# Designing a nanobody against a DUF3791 domain protein

The surface covered here belongs to a DUF3791 domain-containing protein from Bacteroidales. It consists of helical stretches and a connecting loop, with aromatic and aliphatic side chains among charged ones. The binder is a 119-residue nanobody.

Target: MTREHVEYITAVIGTLSLMLGVSSSCIYNRINAAGIIDGYLVKCYDVLHTFSLEYVAQDIIDIMKRKGLEIC

Starting nanobody: QVQLVESGGGLVQAGGSLRLSCTASGRVSDIYHMAWFRQAPGKEREFLATVNIEKGPPYYMDSVKGRFTISRDKGKNTVYLQMDSLKPEDTAVYYCTAIQLSSDFSYYWGQGTQVTVSS

This is the structural model for those sequences.
């Protein structure tokens, strides 16, 4: 995982924290357990990082809903 | 697996239009994002536009906004890039990409289609 990936993941989680009003630690734990950190944000970085952070954050909310999982 | 095939490229005069297509085949269920990139000779790949299968309007880079339109087929396995008011600097190989949200996230590229805009 590169520095660019770490910075991107941090920015996306921070955006989710602001949108949902919950801690970044809770968000990280939940979306990591759902495979979103390594399987989505890292694996698809080349496409995703070109989108706005808010667009990707909403993406993750929608993905979790599709999986029947709650973000915090 | 998913295979992506771009088509519709060719030679066009400046000011003209082209419509590119990208057709996904194979296991096409749960394709979530599709996007267009391009790569001009001697340059890095450049993102152009994306559409999400489930969410609102497409997203465009400023350099093509107002000139290019991404759209999708109702069947959801084909996306289009309508390119209007073409300029010589739009000359590039145009690539389609897809993200699939099956049990594993998967990310695919097509082989590209050449677009050449003559002055």
């Amino acid at each position: 995982m590169t520095r660019e990936h770490v910075e991107y993941i941090t920015a996306v989680i921070g955006t989710l924290s602001l949108m949902l009003g919950v801690s970044s630690s809770c968000i990280y734990n939940r979306i990591n357990a759902a495979g979103i950190i390594d399987g989505y944000l890292v694996k698809c970085y080349d496409v995703l990082h070109t989108f706005s952070l808010e667009y990707v954050a909403q993406d993750i909310i929608d993905i979790m809903k599709r999986k029947g999982l709650e973000i915090c | 697996q998913v295979q992506l095939v771009e088509s519709g490229g060719g030679l066009v005069q400046a000011g003209g239009s082209l419509r590119l297509s990208c057709t996904a085949s194979g296991r096409v269920s749960d394709i979530y994002h599709m996007a267009w990139f391009r790569q001009a000779p001697g340059k890095e790949r450049e993102f152009l536009a994306t559409v999400n299968i489930e969410k609102g309007p497409p997203y465009y880079m400023d350099s093509v906004k107002g000139r290019f339109t991404i759209s999708r087929d109702k069947g959801k396995n084909t996306v289009y890039l309508q390119m209007d008011s073409l300029k010589p600097e739009d000359t590039a190989v145009y690539y389609c990409t897809a993200i699939q949200l099956s049990s594993d996230f998967s990310y695919y590229w097509g082989q590209g289609t050449q677009v050449t805009v003559s002055s």

All structures and binding outcomes here are computed, and none has been measured. Numbering runs sequentially along each chain, without an antibody scheme. Swaps are always in the binder, and each variant is compared with its parent, the best design so far.

## The binder's CDR loops

Q: What does shortening an acid in CDR2, E54D, do?

A: The modelled interface is essentially unchanged. Neither the starting design nor this variant can be placed reliably on the target, so there are no contacts to interpret.

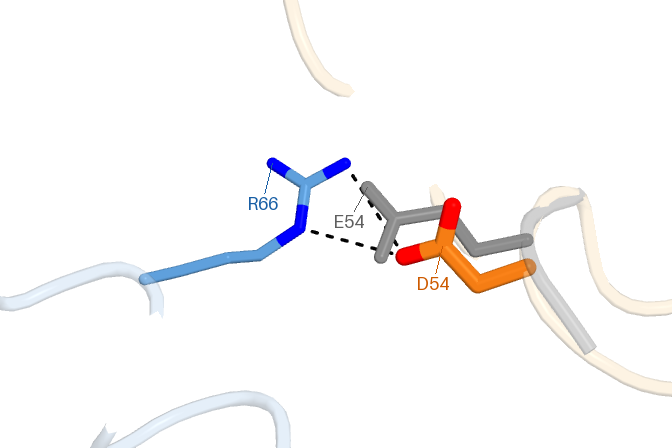
E54D near target R66, with the old side chain gray, the new one orange and target residues blue. Here and below, any dashes link polar atoms that lie close in one sampled model; the text goes by what most predictions agree on, which may be fewer bonds.

Q: What about E54F with F105Y and Y107S in CDR3?

A: They are predicted to be neutral together. The binder's position remains uncertain, and the starting design stays the parent.

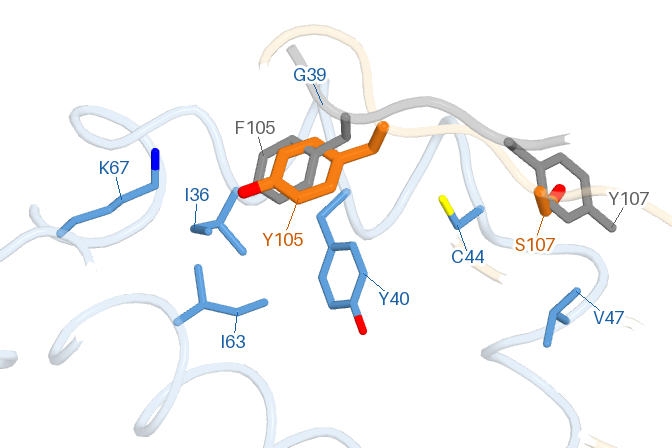
F105Y and Y107S with target residues including Y40, V47 and I63.

Q: How do Y59W in CDR2 and I99D and S106P in CDR3 fare?

A: The set is predicted to be harmful and is dropped. Without a dependable model of the complex, the cause is unclear.

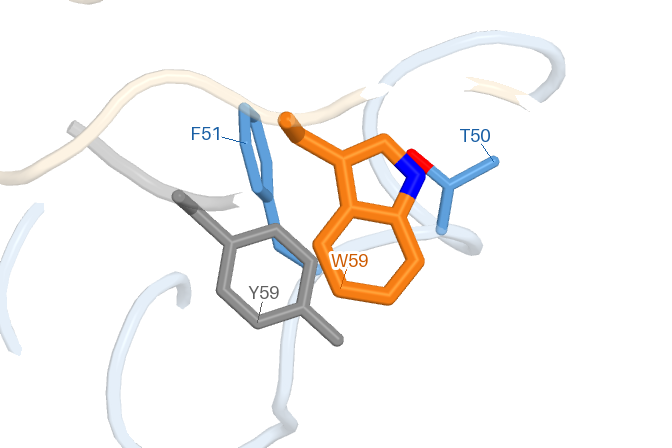
Y59W with target T50 and F51.

Q: What follows from Y32F and H33E in CDR1, with Y107L?

A: The modelled interface improves greatly, and this variant becomes the parent. The binder now has a defined placement. Its F32 rests against target D59 and I63, and its L107 against target C44 and V47. Binder E33 touches target F51 and Y55 and hydrogen-bonds to Y55, despite the like charge of target D59 nearby. Nonpolar contact plus a directional bond plausibly settles the complex, but no single swap can take the credit.

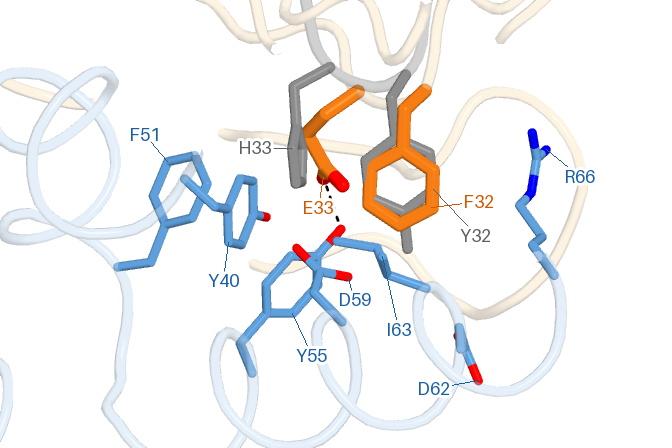
Y32F and H33E with target residues including F51, Y55, D59 and I63.

## Along the target's Y55–K67 helix

Q: Does it matter which base sits at CDR2 position 55, as in K55R?

A: Yes, the swap is predicted to be helpful and is kept. The lysine had no lasting contact. The arginine lies along target Y55 and Q58, hydrogen-bonds to the Y55 backbone and forms salt bridges with target D59 and D62. Its broad guanidinium group probably bridges these acids better than an amine can. Binder N52 also gains a hydrogen bond to target D59, and binder E54 a salt bridge to target R66.

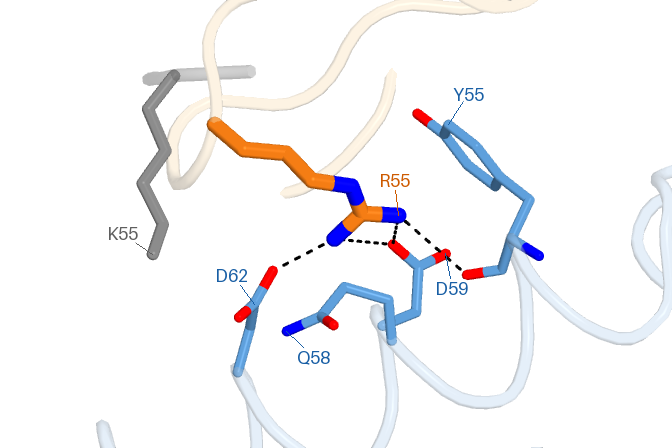
K55R with target Y55, Q58, D59 and D62.

Q: What happens when E33F replaces an acid with a ring?

A: The modelled interface deteriorates sharply, so E33 stays. The phenylalanine escapes the like-charge pairing and touches target V47, L48 and F51, but cannot hydrogen-bond to target Y55. Binder F47, Y59 and T97 also lose contacts. The lost bond and the displacement caused by a bulky ring probably outweigh any electrostatic relief.

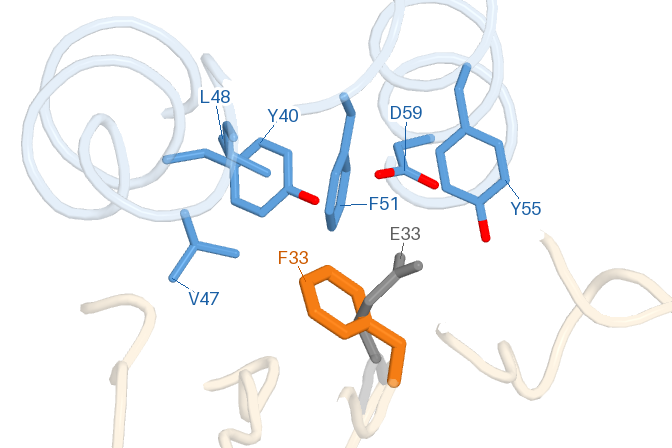
E33F with target residues including V47, L48, F51 and Y55.

Q: What is the effect of L101V in CDR3?

A: The modelled interface improves, and V101 is carried forward. Both side chains touch target I63, so the direct contact does not explain the gain. The shorter valine may let neighbours settle: binder F32 and E54 gain contact with target R66, although binder E33 loses target F51.

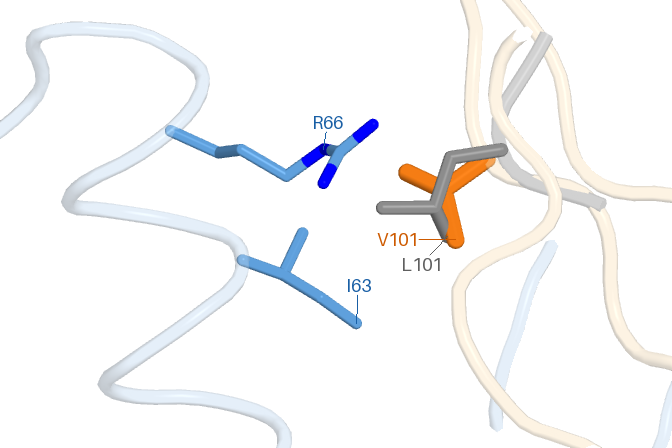
L101V with target I63 and R66.

Q: How do T50M and E54W in CDR2 combine with F105Y?

A: They are predicted to be very harmful and are discarded. Binder M50 keeps the threonine's partners, target F51 and Y55. Binder W54 adds target I63 but gives up the salt bridge to target R66. Binder Y105 reaches target G35 and K67 and bonds to the A34 backbone, while the backbone hydrogen bond with target K43 disappears. Binder F32 loses target D62, I63 and R66, suggesting that the added bulk collectively shifts the fit.

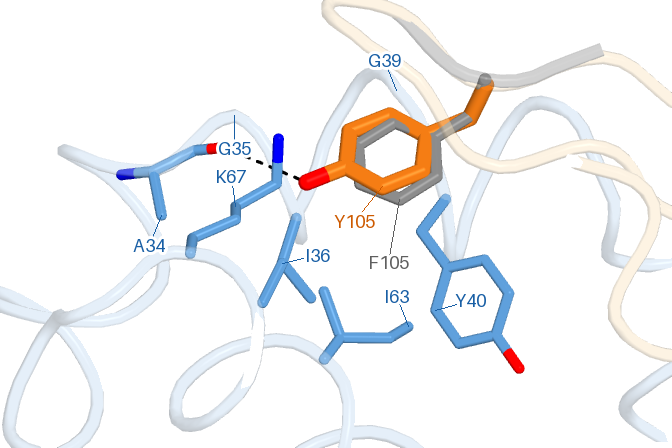
F105Y with target residues including A34, G35, Y40 and K67.

Q: And E33G with V101T and D104Y in CDR3?

A: A large deterioration is predicted, and the parent stands. Glycine forfeits the hydrogen bond to target Y55, and tyrosine forfeits binder D104's salt bridge to target K43. Threonine still meets target I63, but brings a hydroxyl to a nonpolar partner. Any of these could contribute.

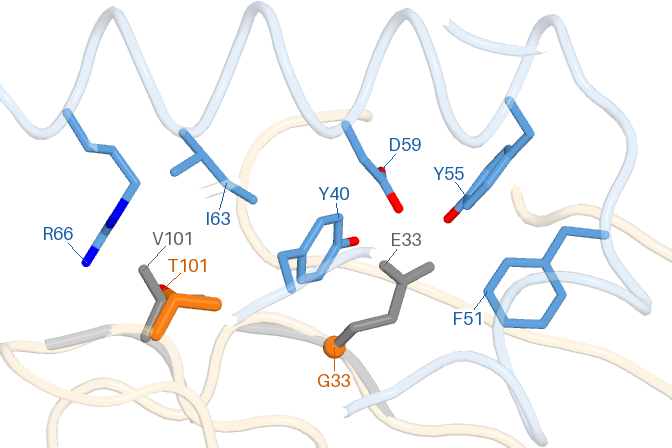
E33G and V101T with target residues including Y55, D59 and I63.

Q: What does removing a CDR1 charge with D30Q do?

A: It is predicted to be harmless but no help, so D30 stays. The aspartate's salt bridge to target R66 gives way to a glancing contact. That pairing seems to contribute little, as is common where water competes for charges.

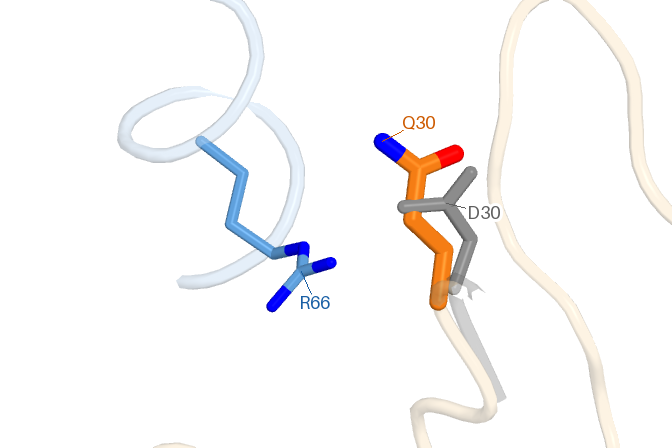
D30Q with target R66.

## Around the target's Y40 and Y55

Q: How does the change of branching in I99L fare?

A: The modelled interface deteriorates, and I99 is retained. Isoleucine contacts target Y40, C44 and L48, whereas leucine keeps C44 and trades the others for V47. The side chains are equal in size, so shape is the likely cause.

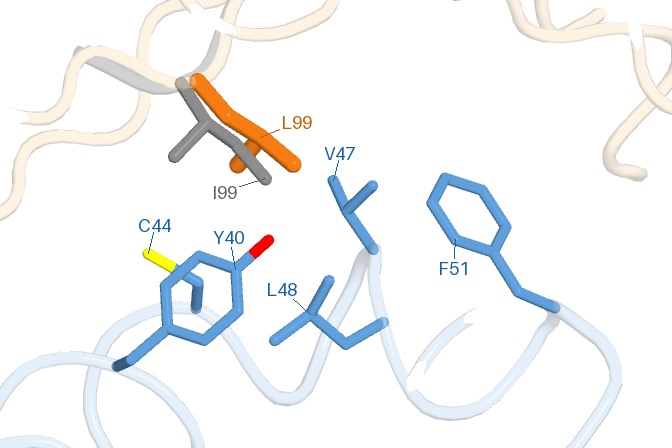
I99L with target Y40, C44, V47, L48 and F51.

Q: What comes of reversing a charge with R55E?

A: The reversal is predicted to be harmful and is rejected. Glutamate holds none of the arginine's contacts, including the salt bridges to target D59 and D62, and binder N52 loses its bond to D59. These target acids probably repel it.

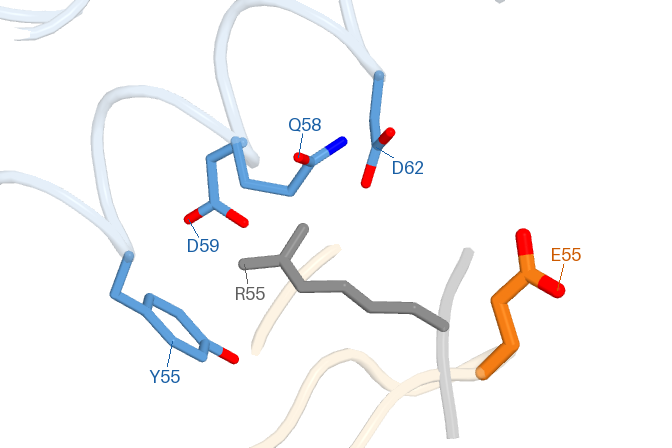
R55E with target Y55, Q58, D59 and D62.

Q: What if F32L and F105I make two aromatic side chains aliphatic?

A: The modelled interface deteriorates, leaving the parent in place. Binder L32 keeps target D59, I63 and R66 but loses D62. Binder I105 loses target G39 while keeping Y40, I63 and the backbone bond with K43. Reduced coverage may be responsible, though the swaps cannot be separated here.

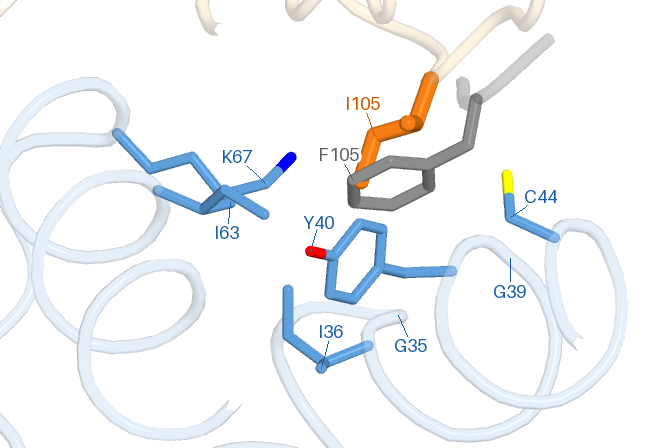
F105I with target residues including G39, Y40 and I63.

Q: What about F105I with P57S in CDR2?

A: This pair is predicted to be helpful, and both swaps enter the parent. Binder I105 makes the same contacts as in the previous variant. The proline had no persistent partner, whereas S57 forms a backbone hydrogen bond with target Y55, as binder N52 now does too. Replacing proline frees a backbone NH and may relax the loop. Neither swap is tested alone, but I105 is evidently compatible with a predicted gain, which casts suspicion on F32L in the previous variant.

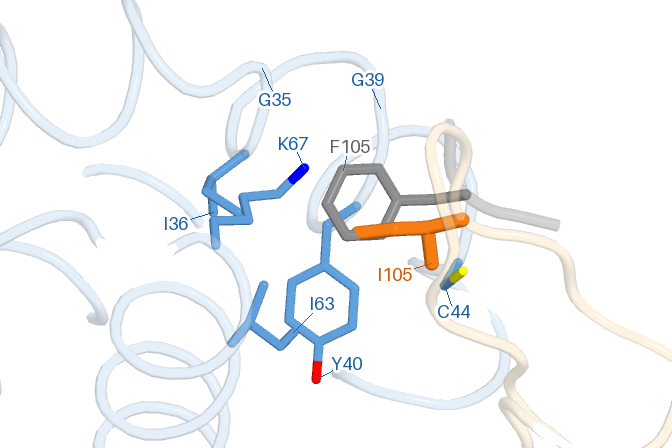
F105I with target residues including Y40, C44 and I63.

## Near the target's K43, R66 and K67

Q: Does I31L in CDR1 change anything?

A: The modelled interface holds level, and the swap is not kept. Either side chain only grazes target R66, so branching probably matters little here. A new backbone bond between binder D30 and target R66 brings no evident benefit.

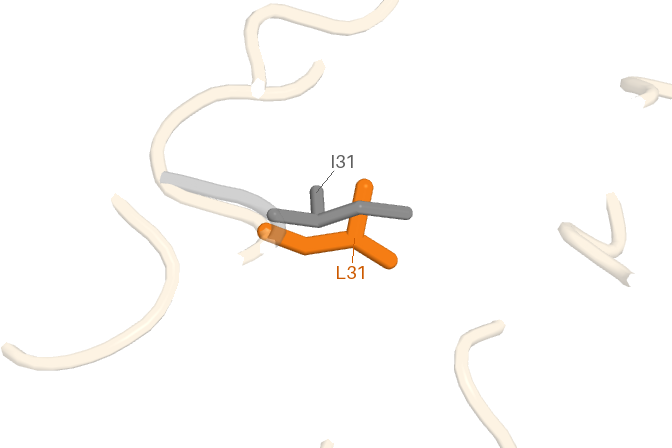
I31L, with no target residue close enough to draw.

Q: What if S106D joins I31L?

A: Again the prediction is essentially unchanged, and the parent stays. Binder L31 still skims target R66. Binder D106 turns the serine's faint contact with target K43 into a salt bridge, whose attraction may only offset the cost of shedding water.

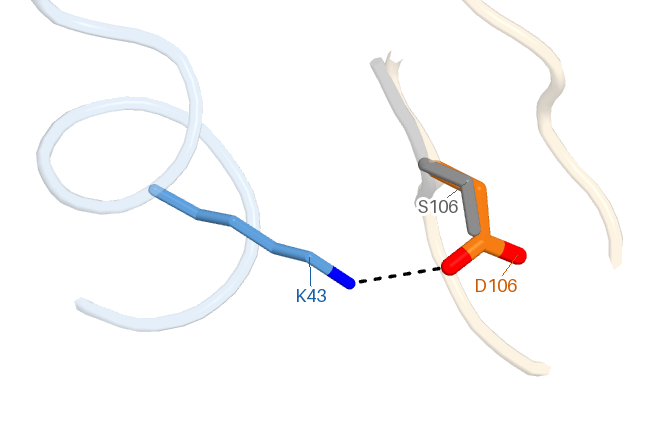
S106D with target K43.

Q: What does a larger CDR3 side chain, S103Y, do?

A: It is predicted to be harmless, with no gain to carry forward. Serine and tyrosine both just brush target K67, so the ring apparently finds little to rest against.

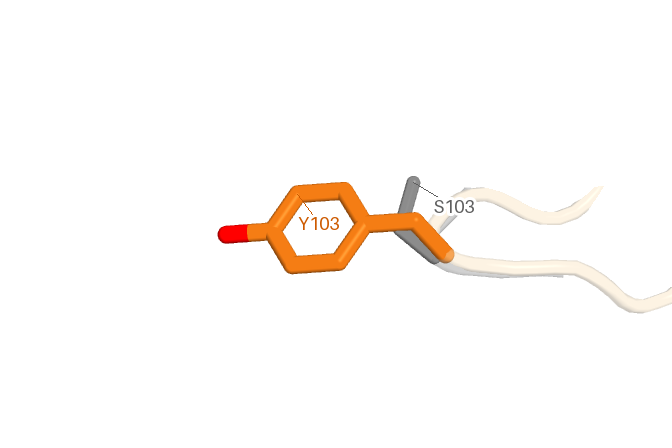
S103Y, with no target residue close enough to draw.

Q: How do Y59W, I99G and S106K fare together?

A: The modelled interface deteriorates severely, and the set is dropped. Binder W59 keeps the tyrosine's contacts with target F51, S52 and Y55, and binder K106 hardly reaches target K43. Glycine at 99 abandons target Y40, while binder R55 loses its salt bridge to target D62. A gap at 99 would fit the sensitivity seen with I99L, but the blame may be shared.

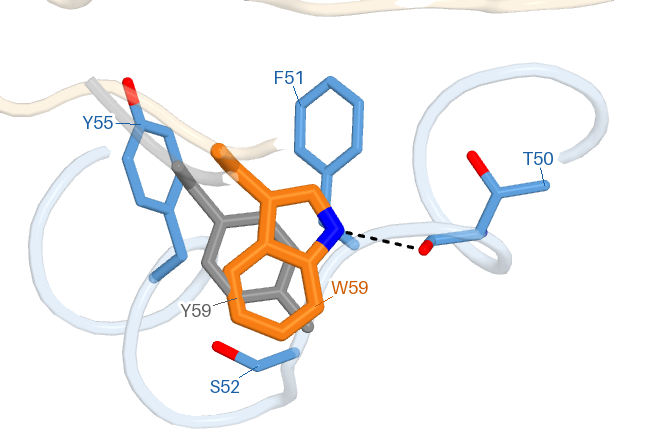
Y59W with target T50, F51, S52 and Y55.

## What this target wants

The best design carries Y32F, H33E, K55R, P57S, L101V, F105I and Y107L. Its modelled interface is far better than the start's and is confidently placed.

Final nanobody: QVQLVESGGGLVQAGGSLRLSCTASGRVSDIFEMAWFRQAPGKEREFLATVNIERGSPYYMDSVKGRFTISRDKGKNTVYLQMDSLKPEDTAVYYCTAIQVSSDISLYWGQGTQVTVSS

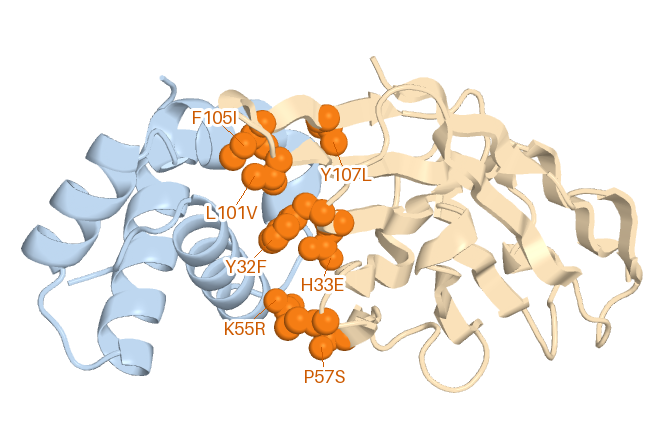
The final complex, with the target pale blue, the binder pale orange and changed side chains as orange spheres.

The predictions favor arginine at binder position 55, facing target D59 and D62, and glutamate at 33, hydrogen-bonded to target Y55. Binder N52 and S57 add backbone bonds with that tyrosine.

They also favor closely fitted nonpolar side chains: binder F32, V101 and I105 around target I63, binder I99 against target Y40, and binder L107 over target C44 and V47. Support for F32, S57, I105 and L107 comes only from combined swaps. Binder F37, F47, T50, Y59 and W109 complete the cover over target V47 through Y55.

The predictions argue against an acid at binder 55, phenylalanine at 33 and leucine at 99, and less directly against glycine at 33 or 99 and added bulk at 50, 54 and 105 together. Binder positions 30, 31, 103 and 106 tolerate some change, but a salt bridge alone, as at 106, does not ensure a predicted gain.